The target is a Nudix hydrolase domain-containing protein from Caudoviricetes.

Target sequence: MMINVSLSAKLPHEKKPRKQSGVIPYRKKKDGTIELLLIRTTHAGNWGLPKGGVEPGMTPLDSALKEAMEEAGVLGKPKDFVDIMRYVKGKTGREQHVEWFIMKVKTMLTEYDEALTRERKWFKSDKALRKLDKKLRPIVEQALDIIDSYGV

Starting nanobody, numbered sequentially along the chain: QVQLQESGGGLVQAGDSLRLSCTTSGSTFSISQMGWFRQAPGEEREFGASITRSGITYYADSVKGRFTISRDNAKNTVYLQMNSLKAEDTAVYYCAAQVLDEEDPGDNTIYWGQGTQVTVSS

Backbone model:
Amino acid sequence: MMINVSLSAKLPHEKKPRKQSGVIPYRKKKDGTIELLLIRTTHAGNWGLPKGGVEPGMTPLDSALKEAMEEAGVLGKPKDFVDIMRYVKGKTGREQHVEWFIMKVKTMLTEYDEALTRERKWFKSDKALRKLDKKLRPIVEQALDIIDSYGV
Amino acid sequence: QVQLQESGGGLVQAGDSLRLSCTTSGSTFSISQMGWFRQAPGEEREFGASITRSGITYYADSVKGRFTISRDNAKNTVYLQMNSLKAEDTAVYYCAAQVLDEEDPGDNTIYWGQGTQVTVSS
Repeated sequence: MMINVSLSAKLPHEKKPRKQSGVIPYRKKKDGTIELLLIRTTHAGNWGLPKGGVEPGMTPLDSALKEAMEEAGVLGKPKDFVDIMRYVKGKTGREQHVEWFIMKVKTMLTEYDEALTRERKWFKSDKALRKLDKKLRPIVEQALDIIDSYGV
Repeated sequence: QVQLQESGGGLVQAGDSLRLSCTTSGSTFSISQMGWFRQAPGEEREFGASITRSGITYYADSVKGRFTISRDNAKNTVYLQMNSLKAEDTAVYYCAAQVLDEEDPGDNTIYWGQGTQVTVSS
């Protein structure tokens, strides 16, 4: 299901959408509980997910895994693609397309690039939805439905 | 419970050098990375430099080549050597520490010092 954040405002010059990708990092506890790893900047206070621009010559998945390592210090097994989230960035007016992938976390690094600029924390799935930036809730709800299907 | 205390701020002339210190106390064995941020009036706090427990350093482009971060583990202290200071470097400088949760080391918390003022006059 495509998620449209907004109808685009008219732009003076239409630029190609900026392509981004990110991951929804999860773990499954022995009792079956699903937890999501959220991150936030130390100033903004909003909880979000690792994402960034897709570099030329890199697949969206590889770029998302790189962002997971750099922003959240996590490595893991890529799982399903979830959907494309579309929105218009308010400051630039440029359309953003974010491809989201599920990632099962295997390793938590203690030293990584953005360790001081981003906090990271595990949340149970229902609490994660409440703490998360509201724009991300639909994509994370879709991801959780997919994750629930893994453990039949 | 980590406490951070900055020192070494002050008023200097453009082109001068200044060395900031940040001493940590409390449960310091869980600190995985330390660094410096700065905030000018009306601006957001921005990253300056950081150093990991293993000694890897990171720098913002705006300070690269002028600032050097280092640490003395025996004294639980991190230093920021600031050379060739410019008026644009005027800010409150904050020390920060990433502390890993003892029970779930995947969780971390960022602790902040109270800040020290650096003023660079032209």

All structures and outcomes here are computed, with each effect judged by comparing predicted interfaces, and none has been measured.

## Candidate 1: Pro105Glu

With Pro105Glu in the binder's CDR3, predicted binding is reduced. The proline only grazes target Arg120, and the glutamate version cannot be placed on the target with confidence. So little contact explains little, but proline restricts the backbone and may help hold the loop in shape. The starting sequence remains the working design.

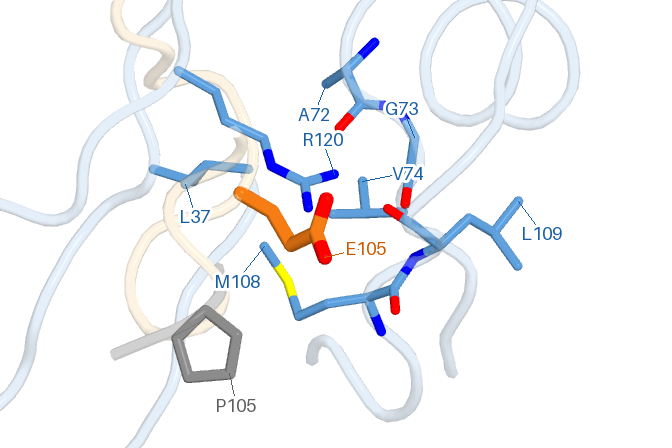
Pro105Glu overlaid on the earlier pose near target Leu37, Met108 and Arg120, with the old side chain gray, the new one orange and target residues blue. These views use one predicted model apiece and draw its polar contacts as dashes; the text counts only contacts that most of the models share.

## Candidate 2: Tyr58Asp

The CDR2 change Tyr58Asp is expected to give a weaker binder. The tyrosine rests against Asp113 in a target loop, whereas the aspartate version has no reliable modelled position. Losing the aromatic ring while bringing one carboxylate toward another is a plausible cause. Tyr58 stays.

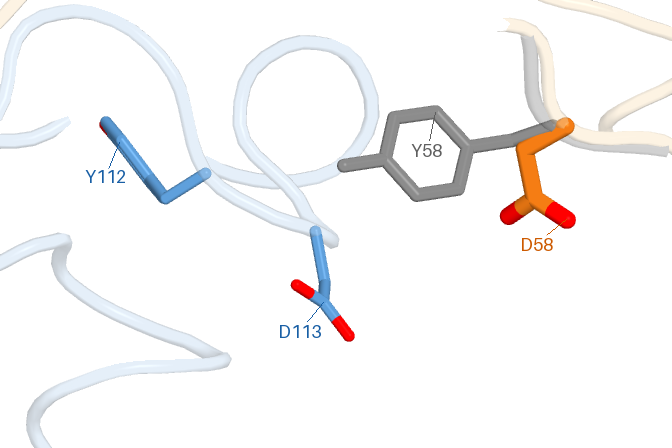
Tyr58Asp overlaid on the earlier pose, beside target Tyr112 and Asp113.

## Candidate 3: Gly35Leu

Gly35Leu, in CDR1, reduces predicted binding. The glycine lies just within reach of Leu116, on a short target helix. A leucine might seem a natural hydrophobic partner, yet the complex becomes uncertain, perhaps because there is no room for its side chain. The glycine is retained.

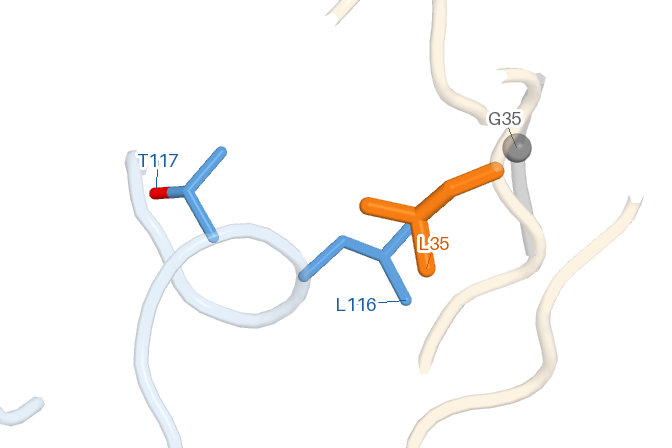
Gly35Leu overlaid on the earlier pose, near target Leu116 and Thr117.

## Candidate 4: Gln98Asn

Gln98Asn shortens a CDR3 side chain by one methylene, and predicted binding is improved. The glutamine hydrogen-bonds to target Tyr112 and the backbone of Ala115, and also packs against Ala115. The asparagine makes only glancing contact with target Thr110, Ala115 and Leu116, and binder Asn108 loses its own bond to Tyr112.

The gains lie elsewhere. Binder Ser32 now bonds to the backbone of target Thr110, and the backbone of binder Arg53 bonds to target Glu111. The shorter amide may let CDR1 and CDR2 settle more closely against this loop. This candidate becomes the working design.

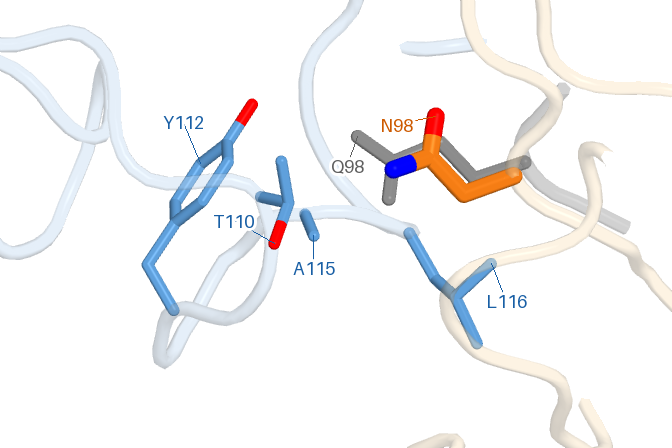
Gln98Asn with target Thr110, Tyr112, Ala115 and Leu116.

## Candidate 5: Ile110Thr

The nanobody carrying Ile110Thr in CDR3 is expected to be a weaker binder. The isoleucine packs against target Leu116 and Glu119, while the threonine version yields no dependable complex. Threonine keeps the branch at the beta carbon but introduces a hydroxyl, which probably suits this contact with a leucine poorly. The change is dropped.

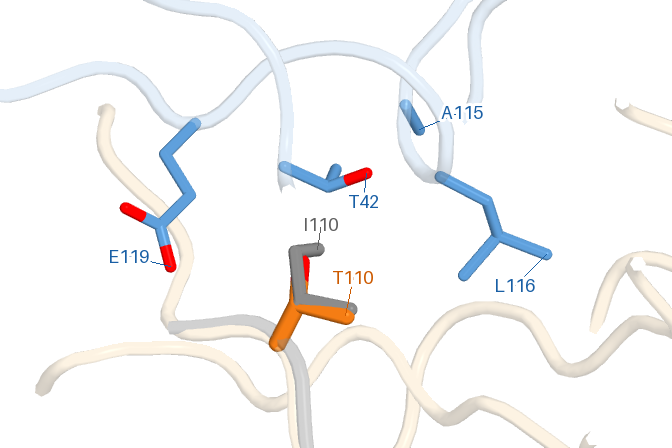
Ile110Thr overlaid on the earlier pose, among target Thr42, Ala115, Leu116 and Glu119.

## Candidate 6: Asn108Ser

Predicted binding is improved by Asn108Ser in CDR3. Both residues pair backbone to backbone with Arg120, on a target strand, and both make a further hydrogen bond to its main chain. The difference appears in the binder's neighbouring residues: Asn98 now packs against target Ala115, and the backbone of Ile110 bonds to target Glu119. Serine seems to supply the same polar interaction in less space, allowing a closer fit. It joins Asn98 in the working design.

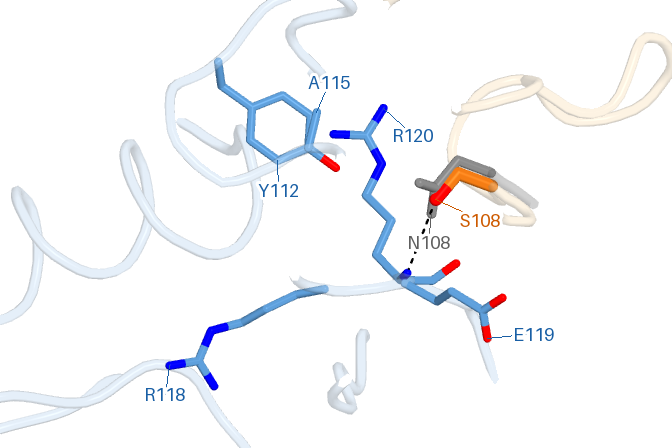
Asn108Ser with target Tyr112, Ala115, Arg118, Glu119 and Arg120.

## Candidate 7: Gly106Asp

With Gly106Asp in CDR3, predicted binding is sharply reduced. The glycine backbone hydrogen-bonds to target Arg120, and the aspartate version has no trustworthy arrangement on the target. A nearby arginine does not guarantee a useful salt bridge. The loop may need glycine's small size, or backbone angles that other residues adopt with difficulty. Gly106 is kept.

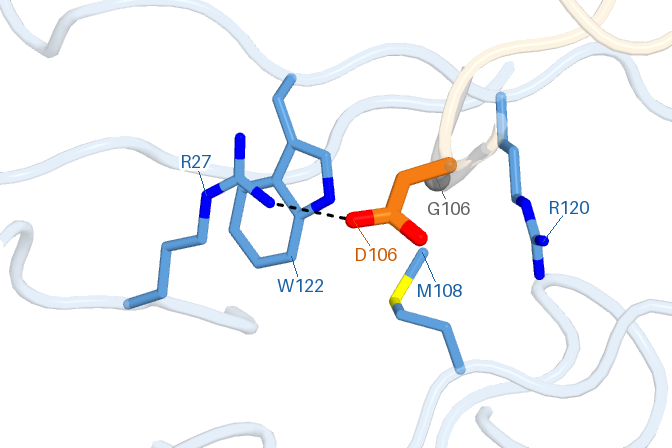
Gly106Asp with target Arg27, Met108, Arg120 and Trp122.

## Candidate 8: Asn98Asp

Asn98Asp, in CDR3, is expected to make a much weaker binder. The asparagine sits against target Ala115, but with aspartate the prediction no longer settles on a clear complex. The two side chains are almost the same shape, which points to chemistry as the cause. Aspartate has no side-chain hydrogen-bond donor, and its charge would be costly to shield from water beside a nonpolar helix surface. The working design keeps Asn98.

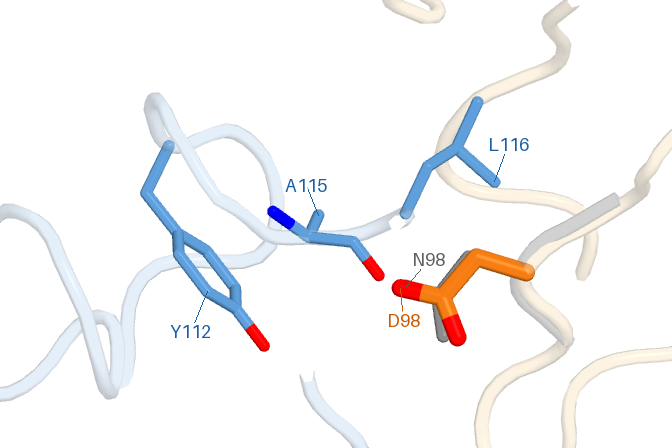
Asn98Asp overlaid on the earlier pose, near target Tyr112, Ala115 and Leu116.

## Candidate 9: Met34Val

Met34Val in CDR1 leaves predicted binding essentially unchanged. Methionine and valine each have only marginal contact with target Leu116. This position usually points into the core of an antibody domain, so exchanging hydrophobic side chains may matter little to the interface. Met34 remains in place.

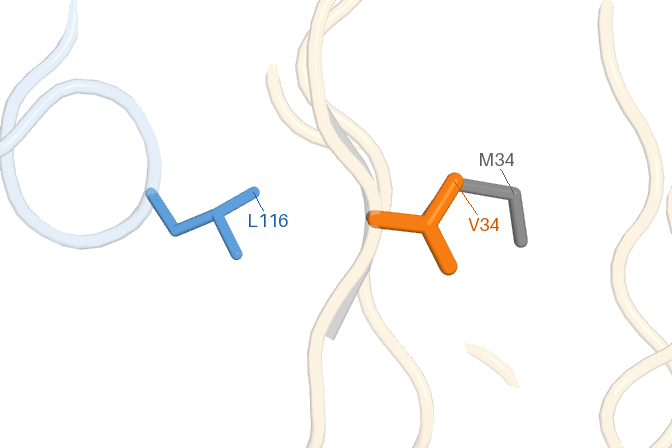
Met34Val near target Leu116.

## Candidate 10: Ile110Leu

Ile110Leu moves the branch point of a CDR3 side chain, and predicted binding is reduced. Both isomers pack against target Thr42, Leu116 and Glu119, and both keep the backbone hydrogen bond to Glu119. The contacts therefore do not explain the result. Branching at the beta carbon may fit better or favor an extended backbone, although the threonine result suggests that it is not sufficient. The isoleucine stays.

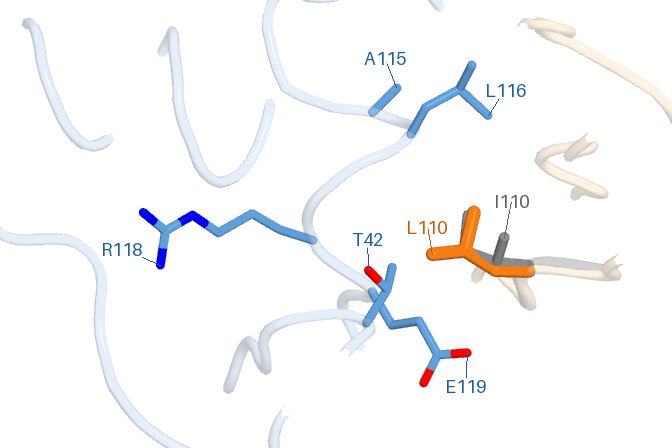
Ile110Leu with target Thr42, Ala115, Leu116, Arg118 and Glu119.

## Candidate 11: Gly106Val

A much weaker binder is expected from Gly106Val. Where the CDR3 glycine offers a backbone hydrogen bond to target Arg120, valine leaves the placement of the nanobody in doubt. A charged and a nonpolar replacement have now fared alike, suggesting that the difficulty comes from having a side chain here at all. The working design retains glycine.

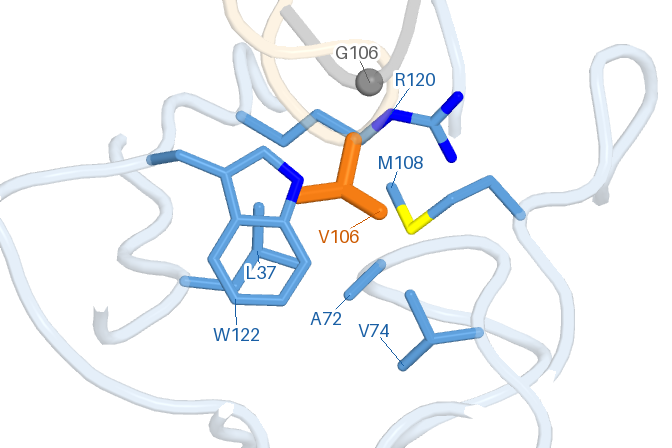
Gly106Val overlaid on the earlier pose, near target Leu37, Met108, Arg120 and Trp122.

## Candidate 12: Asp107Asn

Asp107Asn removes a negative charge from CDR3, and predicted binding is improved. Each residue lies against target Lys121 and hydrogen-bonds to the backbone of Trp122, so the contacts give no clear reason. The aspartate forms no salt bridge despite the adjacent lysine, and a neutral amide may make the same backbone bond at a lower cost in lost hydration. Asn107 is carried forward with Asn98 and Ser108.

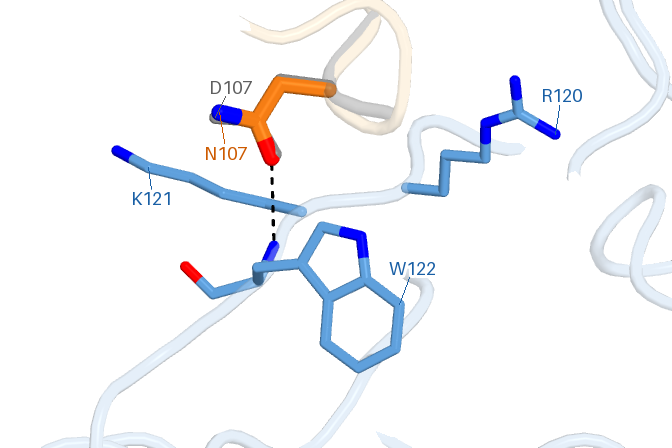
Asp107Asn with target Arg120, Lys121 and Trp122.

## Candidate 13: Ser32Asp

Predicted binding is reduced when CDR1 takes the change Ser32Asp. The serine hydrogen-bonds to the backbone of target Thr110. The aspartate merely packs against that residue and places its negative charge close to target Glu111.

Binder Asn98 gains a bond to the backbone of target Ala115, but backbone bonds from binder Ser54 to target Glu111 and from binder Pro105 to target Arg120 disappear. Repulsion at the acidic loop probably disturbs the fit more widely. Ser32 is retained.

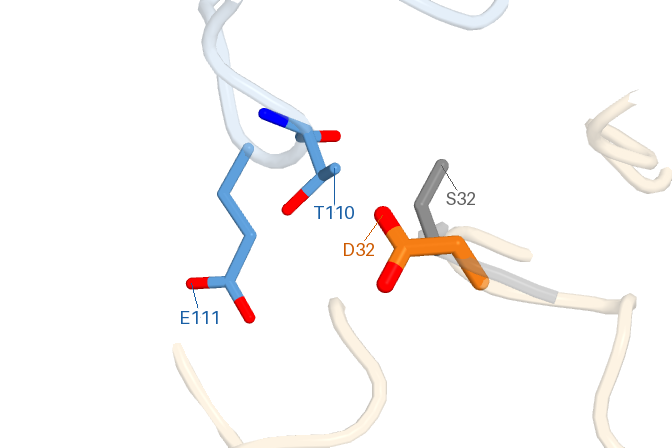
Ser32Asp beside target Thr110 and Glu111.

## Candidate 14: Tyr58Phe

Tyr58Phe removes a hydroxyl from CDR2, with predicted binding about unchanged. The phenylalanine rests on target Asp113 just as the tyrosine does. Taken with the aspartate result at this position, this suggests that the ring provides the useful contact and the hydroxyl is dispensable. The working design continues with tyrosine.

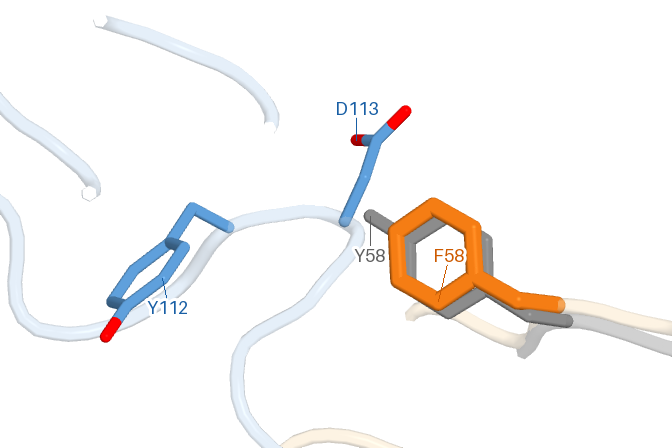
Tyr58Phe beside target Tyr112 and Asp113.

## Candidate 15: Gln33Lys

With Gln33Lys in CDR1, the nanobody is expected to be a weaker binder. The glutamine hydrogen-bonds to the backbone of target Tyr112 and packs against Ala115 and Leu116. Lysine keeps the Tyr112 bond and the Leu116 contact and adds a bond to the backbone of Asp113, but it leaves Ala115.

Elsewhere, binder Tyr58 comes off target Asp113, while binder Ile110 picks up target Arg118. The lysine forms no salt bridge with the acidic loop, so its extra hydrogen bond may not repay a partly buried charge and the altered packing. The change is not adopted.

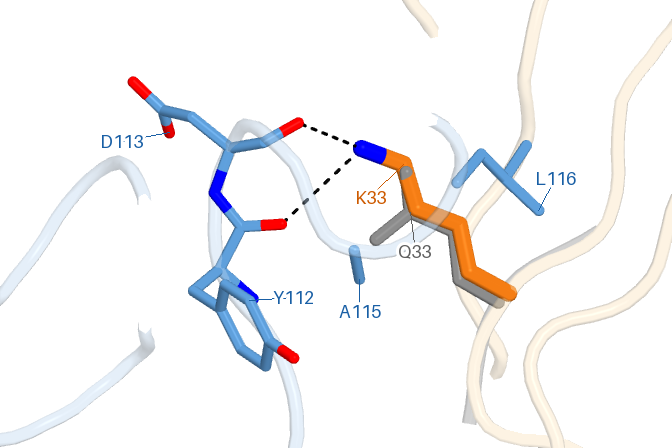
Gln33Lys with target Tyr112, Asp113, Ala115 and Leu116.

## Candidate 16: Ile110Tyr

Ile110Tyr puts an aromatic ring into CDR3, and predicted binding is greatly reduced. Like isoleucine, the tyrosine packs against target Thr42, Leu116 and Glu119. It also reaches Arg118 and hydrogen-bonds to the backbones of Ala115, Arg118 and Glu119, although the bond from its own backbone to Glu119 is gone. Binder Asn98 gains a bond to the Ala115 backbone.

These added contacts do not account for the outcome. The ring may be too bulky for the junction of helix and strand, and fit only by displacing the binder's main chain. It is left out of the working design.

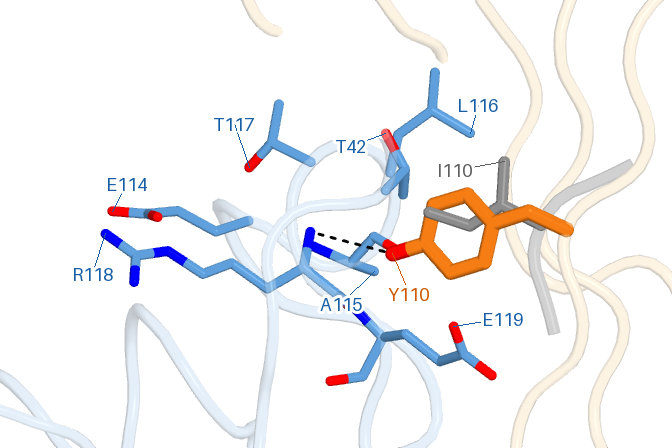
Ile110Tyr with target Thr42 and the stretch from Glu114 to Glu119.

## Candidate 17: Ser108Tyr

The CDR3 change Ser108Tyr reduces predicted binding. Serine's hydrogen bonds to the main chain of target Arg120 give way to bonds with Tyr112 and the backbones of Ala115 and Arg118. The ring packs against target Tyr112, Ala115, Glu119 and Arg120, and binder Ser32 gains packing on target Thr110.

However, binder Pro105 and Ile110 lose their backbone bonds to target Arg120 and Glu119, and binder Asn98 loses contact with Ala115. The large side chain appears to prise CDR3 away from the strand, consistent with the smaller serine being favored over asparagine. Ser108 stays.

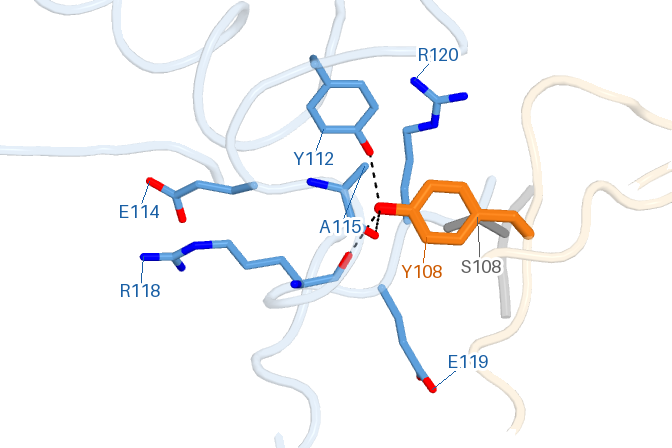
Ser108Tyr with target Tyr112, Ala115, Arg118, Glu119 and Arg120.

## Candidate 18: Ile110Val

Ile110Val trims one carbon from the CDR3 side chain and is expected to give a stronger binder. Valine preserves the packing against target Thr42, Leu116 and Glu119, along with the backbone bond to Glu119. In the binder's framework, Trp112 gains contact with target His43 and Phe37 loses target Thr117, while binder Gln33 moves off target Leu116.

These mixed shifts do not settle the cause. A compact, nonpolar, beta-branched side chain seems to fit best, since threonine is polar, leucine branches farther out and tyrosine is far larger. Val110 enters the working design.

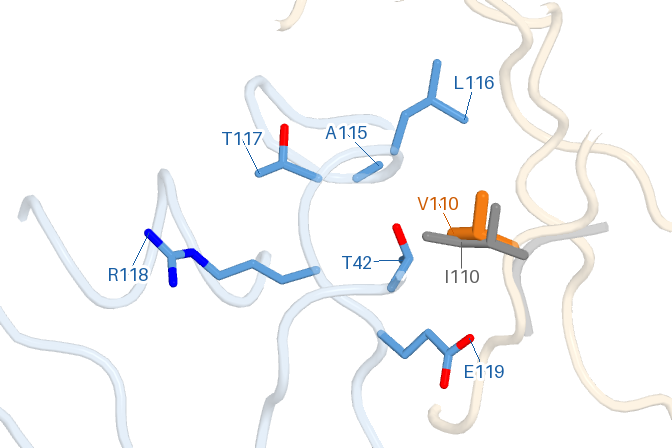
Ile110Val with target Thr42 and the stretch from Ala115 to Glu119.

## What the target favors

The best design combines Gln98Asn, Asp107Asn, Asn108Ser and Ile110Val, all in CDR3. Its interface is modelled with confidence, and its predicted binding is greatly improved over the start.

Final sequence: QVQLQESGGGLVQAGDSLRLSCTTSGSTFSISQMGWFRQAPGEEREFGASITRSGITYYADSVKGRFTISRDNAKNTVYLQMNSLKAEDTAVYYCAANVLDEEDPGNSTVYWGQGTQVTVSS

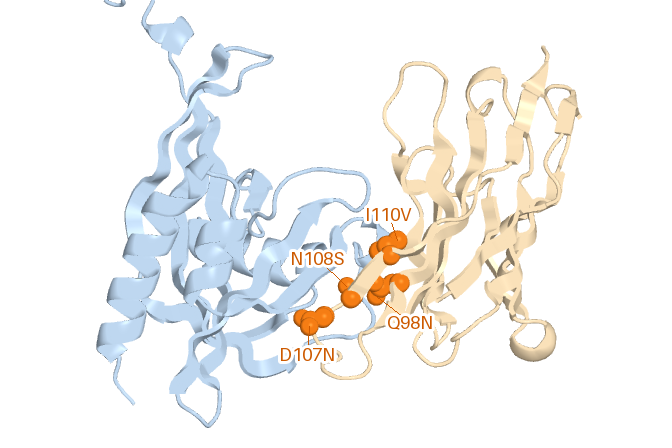
The final complex, with the target pale blue, the binder pale orange and the side chains that differ from the start shown as orange spheres.

The predictions favor a CDR3 that lies close along the target strand from Glu119 to Trp122, held largely by hydrogen bonds involving backbone atoms. On the binder, this calls for proline at 105, glycine at 106, a neutral amide at 107, a small polar residue at 108 and a compact, nonpolar, beta-branched one at 110. Binder Asp104 adds a salt bridge to target Arg27.

The target's loop and helix from Thr110 to Leu116 appear to prefer uncharged partners: serine at binder position 32, glutamine at 33, a short amide at 98 and an aromatic ring at 58. Binder Thr52, Ser54 and the Arg53 backbone hydrogen-bond to target Glu111, and binder Leu100 packs on target Thr110. The framework contributes too, with Phe37 against target Leu116, Arg45 against His43, and Trp112 against Thr42 and His43. These supporting contacts, like the salt bridge, are not tested by any change.

The predictions argue against negative charge at binder positions 32, 58 and 98, lysine at 33, leucine at 35, side chains at 106 and bulky rings at 108 or 110. They favor small side chains that preserve the backbone pairing over larger ones that touch more of the target.